The binder covers a surface of the target, a SnoaL-like domain-containing protein from Sphingomonadaceae, formed by an alanine-rich helix, a neighbouring strand and the surrounding loops. Small and aliphatic side chains make up a nonpolar patch, with charged residues and exposed backbone around it.

Target sequence: MDRLFPRSAHLWPDRRNGILTADDYFAIQRLINIYFVHVDGADFDAAGSLFDRADMIYTATGRHIHQDGAAVAALMRSFVKLHGPDERPLTRHHSGNLTIEPDGDARASARCSAIIFQAAPGFPLQPIAEASYCDRFAKDGDAWHFTRREMEMTLTGDLSQHLLREA

The starting design is a 67-residue minibinder: GLSLRELYKAIQAIAFDIHEAMMKNASPEEREEIKEAFREFMDELDELYRELKEEEERRQRRRRRRR

Backbone model:
């Protein structure tokens, strides 16, 4: 009996949902990170365009935007408070606890959370929220793209300087 | 009244709400046309906002120099 090495090929079919290369992991990580860069830069068209081929789900409201990056951008513009003549949200999204797994041939899933920090006039630097993300991806040719994002604001602090109203 | 930025954001919110309602009532074949029209409208709105903001800034610079 081979107690040290379970025999996946004989007892369980290979249940891996595809294989990701190191370059695939970096590409997916970049997609996740560039979203936060765009949002903090108030580049809502760039942030929204990441979801042109994706379902965006906001779990708190049940809102579901279907493959419609312009709608994602418009939603963000409508609710995100911008400060000063430079029109900045004055936020910093910092993600962590990132896991990326194969999700079938040329597909992947990821989970992460982000802590959102903000400093604004009269508003000292502080964490204002934590959000959780469950993401799915597909590879088309050599490029990865989002196919789904489920987003939930899981811990809230003072959002008064970031959001004009609840999303 | 509303600042230019406040008006822009209010128009964004109204446009999104109308778009969301249209998409809920759309057949599958209508959805692509609705999305393209929305993208075109939002692009034009953003262009107008940029132009009005630049003109507002030019007027403010001229007023400051005349003081």
């Amino acid at each position: 009996m081979d107690r040290l090495f379970p025999r996946s090929a004989h007892l369980w079919p290979d249940r891996r949902n595809g294989i990701l290369t190191a370059d695939d992991y970096f590409a997916i990580q970049r997609l996740i990170n560039i979203y936060f860069v765009h949002v903090d830069g108030a580049d809502f068209d760039a942030a929204g365009s990441l979801f042109d081929r994706a379902d965006m789900i906001y779990t708190a409201t049940g809102r579901h935007i279907h493959q419609d990056g312009a709608a994602v951008a418009a939603l963000m513009r409508s609710f995100v408070k911008l400060h000063g003549p430079d029109e900045r949200p004055l936020t910093r999204h910092h993600s962590g606890n990132l896991t990326i797994e194969p999700d079938g041939d040329a597909r992947a899933s990821a989970r992460c959370s982000a802590i959102i920090f903000q400093a604004a006039p009269g508003f000292p630097l502080q964490p204002i929220a934590e959000a959780s993300y469950c993401d799915r991806f597909a590879k088309d040719g050599d490029a990865w793209h989002f196919t789904r994002r489920e987003m939930e604001m899981t811990l809230t602090g003072d959002l008064s300087q970031h959001l004009l109203r609840e999303a | 009244g509303l600042s230019l930025r406040e008006l822009y954001k209010a128009i964004q919110a109204i446009a999104f709400d109308i778009h969301e309602a249209m998409m809920k009532n759309a057949s599958p074949e209508e959805r692509e046309e609705i999305k393209e029209a929305f993208r075109e409208f939002m692009d034009e709105l953003d262009e107008l906002y940029r132009e009005l903001k630049e003109e507002e800034e030019r007027r403010q610079r001229r007023r400051r120099r005349r003081r």

Two binder helices meet this surface. Helix 1 contributes R5, Y8, K9, Q12, F16, H19 and E20, and helix 2 contributes K35, F38, R39, D46, Y49 and K53. Each round introduces one mutation into the parent, the best design so far, and is judged against it. All structures and binding outcomes here are computed predictions, not measurements.

In round 1, Q12K comes out far behind the starting design in the prediction. The binder's Q12, on helix 1, lies against target R77 and S78, whereas the lysine variant cannot be placed reliably on the target. A positive charge beside R77 is a plausible source of repulsion.

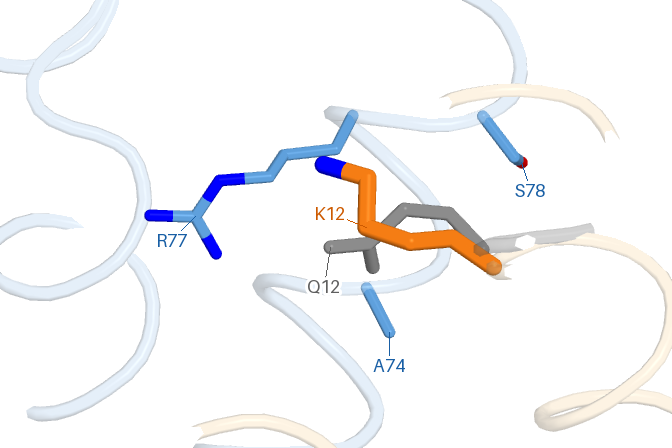
Q12K overlaid on the parent pose, with the old side chain gray, the new one orange and target A74, R77 and S78 blue. In every panel, a dashed line is a polar contact in that particular model; the description keeps to bonds found in a majority of the models.

Round 2 tests F38I, which is predicted to be highly deleterious. From helix 2, F38 covers target A70, A71 and A74, and with isoleucine the binding mode becomes uncertain. Alanines form a shallow surface that a broad ring probably covers better than a shorter, branched side chain.

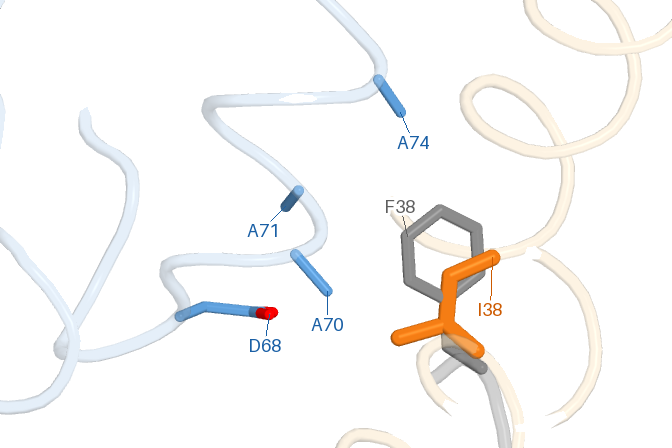
F38I on the parent pose, with target D68, A70, A71 and A74.

The predicted effect of R5W in round 3 is strongly negative. R5, early in helix 1, hydrogen-bonds to the backbone of target L82 and G84 and lies along E87, forming a salt bridge. No dependable complex emerges with tryptophan, whose rigid bulk may fit poorly against this loop.

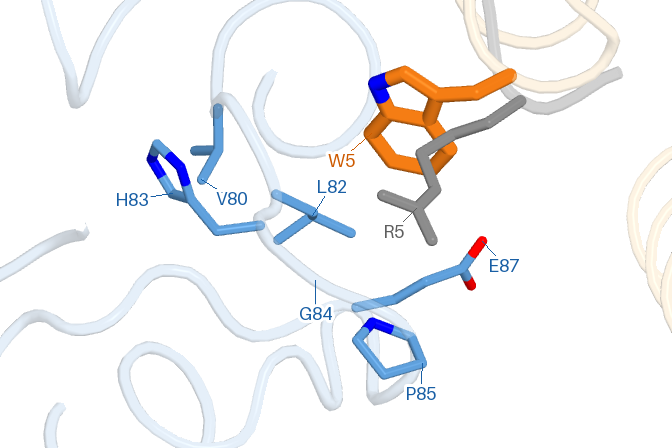
R5W beside target V80, L82, H83, G84, P85 and E87.

In round 4, the F16V variant is expected to be a much weaker binder. F16 on helix 1 spans R63 and I65 of the target's strand and A71, A74 and L75 of its helix. Valine is probably too short to bridge these elements, and the variant has no well-defined placement.

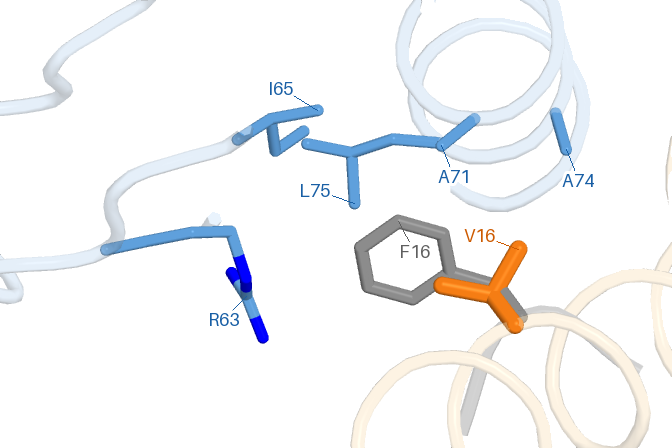
F16V on the parent pose, with target R63, I65, A71, A74 and L75.

Round 5 brings R39Q, predicted to be very harmful. R39 on helix 2 rests against target A70, and with glutamine the docking is no longer reliable. So modest a contact hardly explains the size of the effect, although the lost positive charge may contribute.

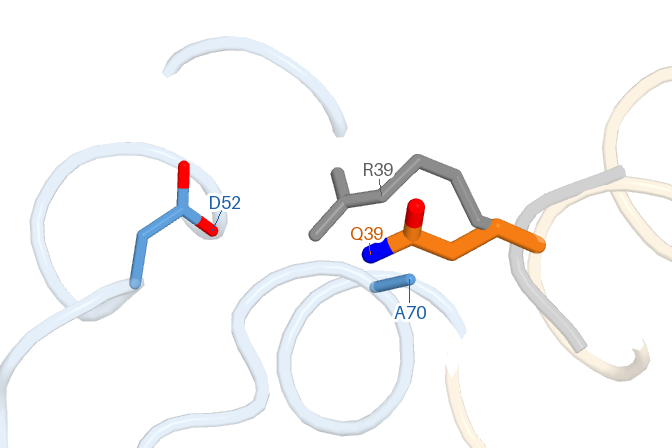
R39Q superimposed on the parent pose, near target D52 and A70.

Y8L, in round 6, also falls far behind in the prediction. Y8 on helix 1 both lies against target R77 and hydrogen-bonds to it, while the leucine variant finds no convincing orientation. Leucine offers neither a hydroxyl nor an aromatic face, either of which could suit an arginine partner.

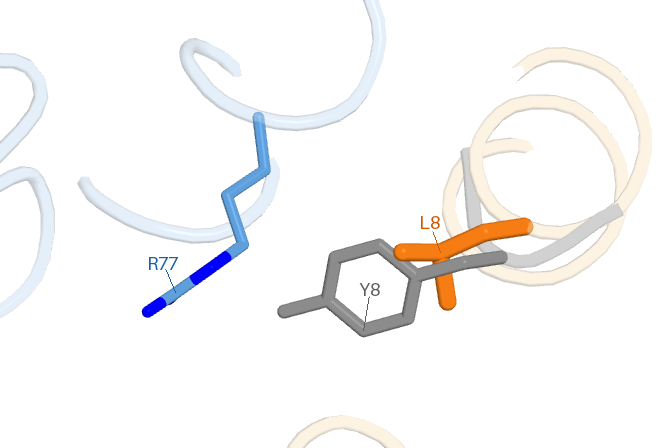
Y8L next to target R77.

In round 7, R39K is predicted to be beneficial. Lysine only grazes target A70, where arginine made fuller contact, but binder R31 gains a hydrogen bond to the backbone of target H66. Taken with R39Q, this suggests that positive charge is useful here and that the smaller cation lets the binder settle differently. The R39K variant becomes the parent.

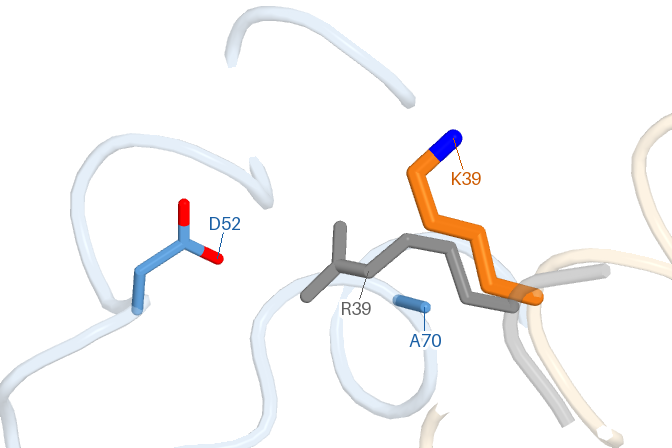
R39K with target D52 and A70.

Round 8 tests R5Q, which is predicted to be neutral and is not retained. Glutamine gives up arginine's backbone hydrogen bonds and salt bridge, merely brushing target L82 and E87. Binder Q12 also loses its contact with target S78, and R31 its bond to target H66. The contacts do not explain this tolerance, but it suggests that R5W suffered more from added bulk than from the absence of arginine.

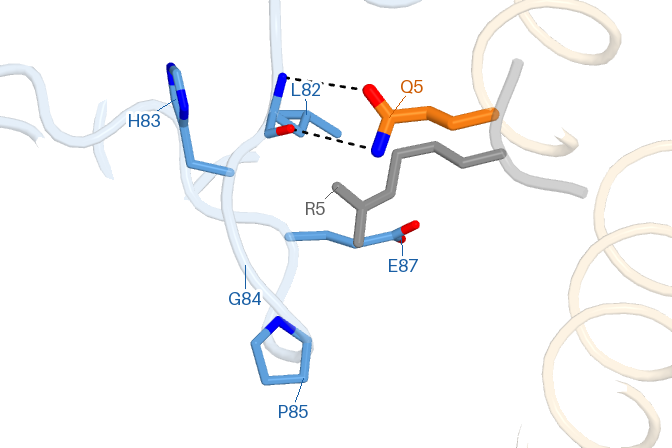
R5Q alongside target L82, H83, G84, P85 and E87.

For M42L in round 9, the predicted effect is large and negative. M42 on helix 2 makes only glancing contact with target A74, yet leucine leaves the complex poorly defined. The contact offers little explanation, though a branched side chain may not fit where flexible methionine does.

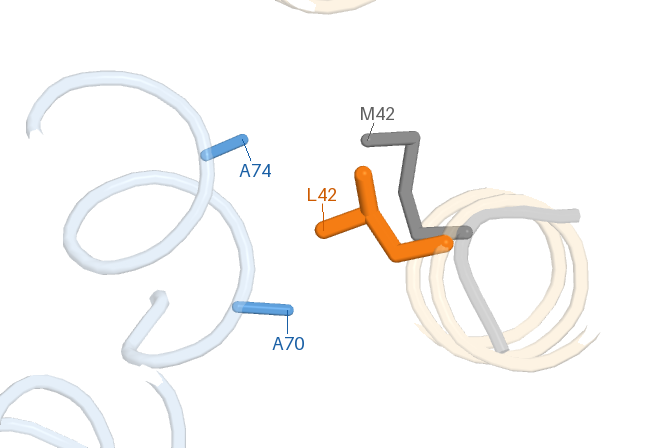
M42L on the parent pose, with target A70 and A74.

Round 10 introduces Y8W, predicted to be strongly deleterious. The parent's Y8 hydrogen-bonds to target R77, and the tryptophan variant cannot be positioned with confidence. Since neither leucine nor a larger aromatic substitutes for it, tyrosine's hydroxyl or its particular shape appears to matter.

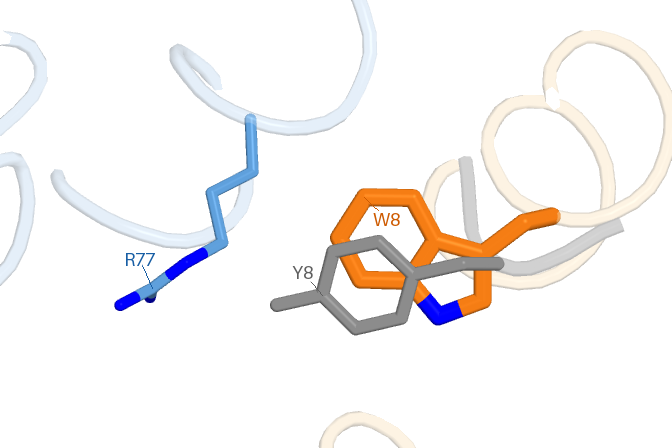
Y8W beside target R77.

In round 11, M23L comes out far behind in the prediction. Methionine and leucine at this helix 1 position both scarcely reach target D68, so the contacts leave the result unexplained.

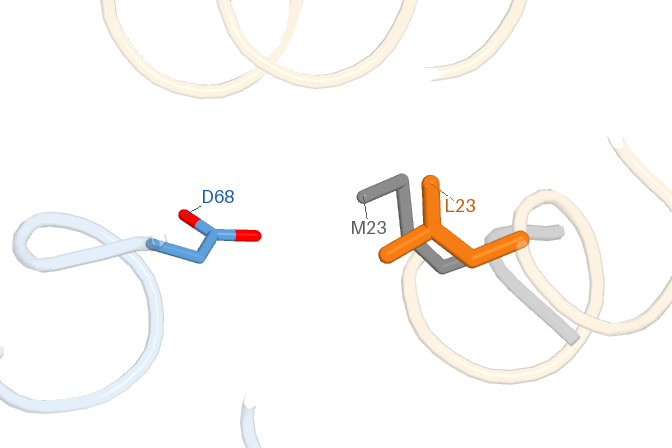
M23L near target D68.

With E20D in round 12, the design is expected to be a far weaker binder. E20 on helix 1 forms a salt bridge with target R63, and no reliable arrangement is found with aspartate. The charge is unchanged but the side chain is one methylene shorter, so reduced reach, or aspartate's lower helix propensity, may be responsible.

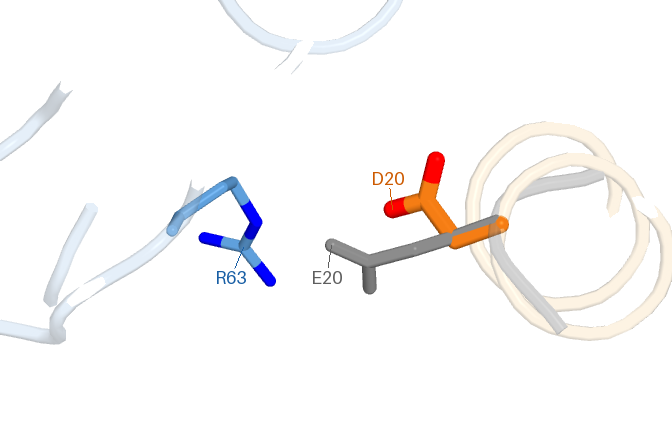
E20D overlaid on the parent pose, with target R63.

Round 13 makes Q12L, which is predicted to be helpful. Leucine keeps glutamine's contacts with target R77 and S78, and binder M42 now rests fully against target A74. A nonpolar side chain probably suits the aliphatic stem of R77 while avoiding the repulsion suspected for lysine. The parent now carries R39K/Q12L.

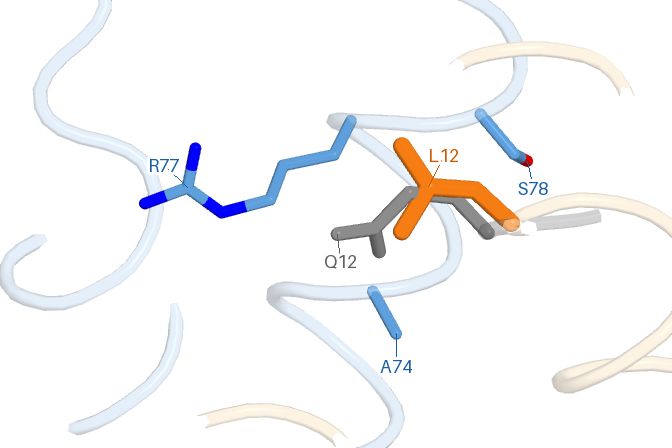
Q12L with target A74, R77 and S78.

M23Y, in round 14, is predicted to be very harmful. Where methionine hardly meets target D68, tyrosine lies against H66 and D68 and hydrogen-bonds to the H66 backbone, while binder K9 gains packing against target R77. These additions do not account for the outcome, and they show that a more extensive modelled interface need not be a more favorable one.

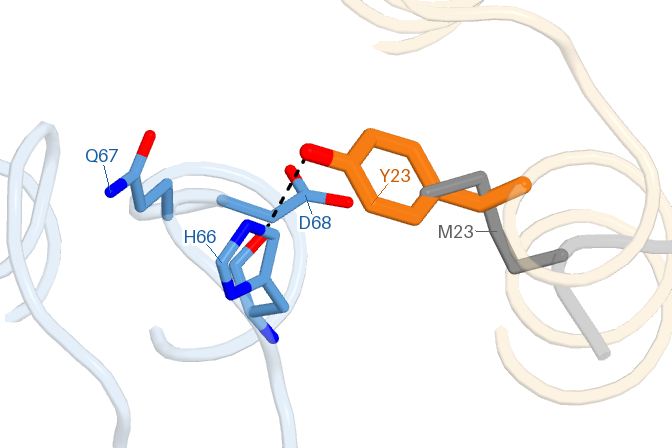
M23Y beside target H66, Q67 and D68.

In round 15, K35N has a strongly negative predicted effect. K35 on helix 2 hydrogen-bonds to the backbone of target Q67 and lies against D68, whereas the asparagine variant has no trustworthy placement. A short, neutral side chain presumably lacks both the reach to this loop and the attraction to its aspartate.

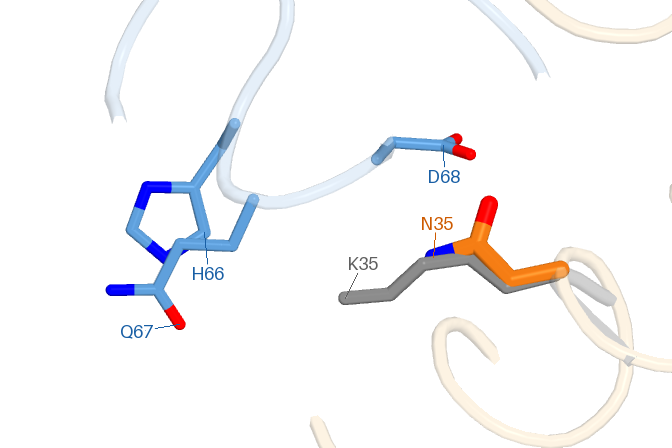
K35N on the parent pose, with target H66, Q67 and D68.

Round 16 tests F38Y, which comes out far behind in the prediction. The ring that covers target A70, A71 and A74 is retained, yet the added hydroxyl leaves the binding mode uncertain. Together with F38I, this points to a close-fitting nonpolar site with little room for a polar extension.

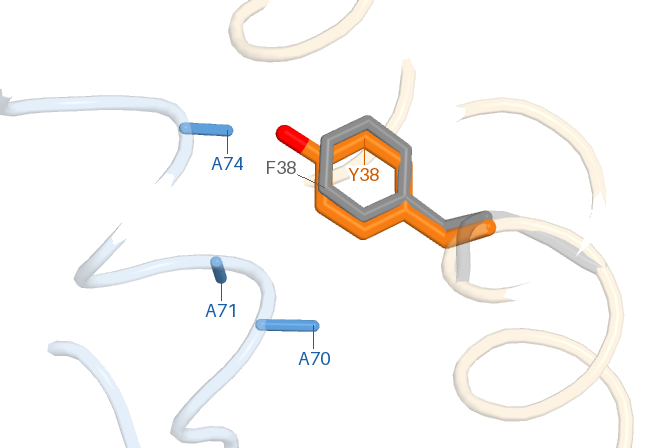
F38Y with target A70, A71 and A74.

The Y49L variant of round 17 is expected to be a much weaker binder. Y49 on helix 2 lies against target E87 and hydrogen-bonds to it, but leucine makes no persistent target contact. Binder R5 and K53 also lose their packing against E87, and K53 its hydrogen bond to the backbone of target P85. Tyrosine may therefore steady this whole end of the interface.

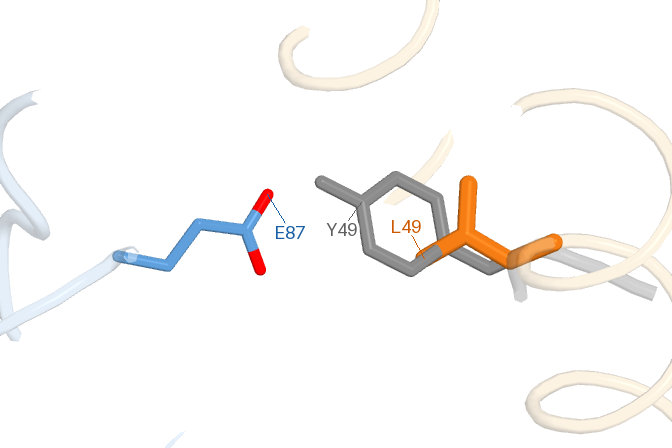
Y49L near target E87.

In round 18, D46N comes out ahead in the prediction. D46 on helix 2 forms a salt bridge with target R77 but also sits near the like charge of target D45. Asparagine stays against R77 without that repulsion, and binder Y8 regains its hydrogen bond to R77. Relief of the charge conflict seems to outweigh the lost salt bridge, and the parent becomes R39K/Q12L/D46N.

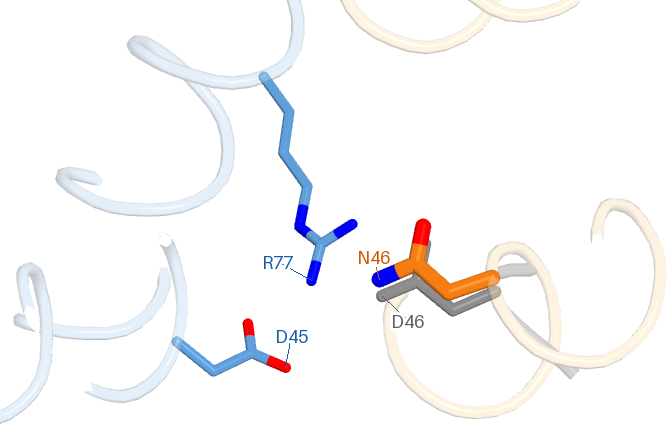
D46N with target D45 and R77.

Round 19 introduces K9A, which is predicted to be deleterious. K9 on helix 1 hydrogen-bonds to the backbone of target R77 and V80 and touches S78 and L164, while alanine keeps only the S78 contact. Binder Y8 trades its hydrogen bond to target R77 for packing, N46 loses contact with R77, and R5 gains packing against target L82. Lysine's reach to the backbone probably helps hold this region in register, and K9 is kept.

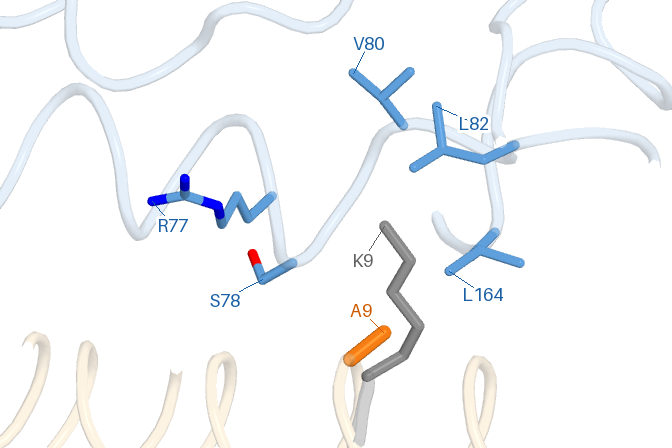
K9A among target R77, S78, V80, L82 and L164.

The best design overall is R39K/Q12L/D46N, which has a confidently modelled interface and is expected to be a much stronger binder than the starting design.

Its sequence is: GLSLRELYKAILAIAFDIHEAMMKNASPEEREEIKEAFKEFMDELNELYRELKEEEERRQRRRRRRR

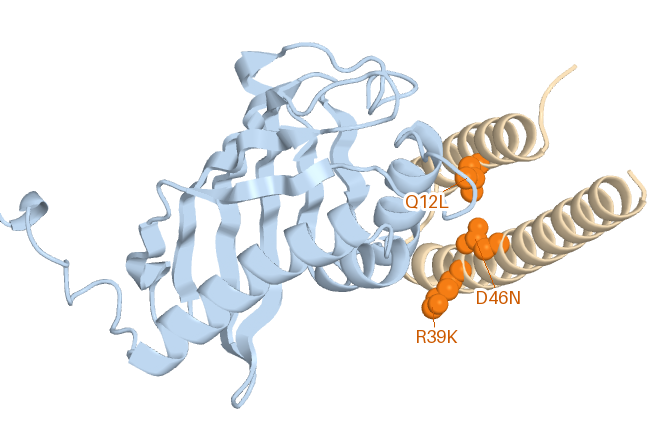
The final complex, with the target pale blue, the binder pale orange and the side chains changed by R39K/Q12L/D46N as orange spheres.

The predictions favor a binder that covers the target's nonpolar patch with phenylalanines, F16 across the strand and helix and F38 over the alanines. Around target R77 they favor uncharged side chains: leucine at binder position 12, a hydrogen-bonding tyrosine at 8 and asparagine at 46. At the rim they favor long polar residues, with binder K9 and K35 reaching target backbone, E20 pairing with target R63, and Y49 engaging target E87. Lysine is preferred at binder position 39, and methionine at 23 and 42, for reasons the contacts leave unclear. Position 5 accepts glutamine as well as arginine, while the hydrogen bond from binder H19 to target D68 remains untested.

The changes to avoid, by the same predictions, are shortening the side chains at binder positions 9, 20 and 35, replacing interface aromatics with aliphatic residues, and enlarging positions 5, 8, 23 or 38 with bulkier aromatics. Charge appears to need equal care: the predictions disfavor a cation at 12 beside target R77, an acid at 46 near target D45, and a neutral glutamine in place of the cation at 39.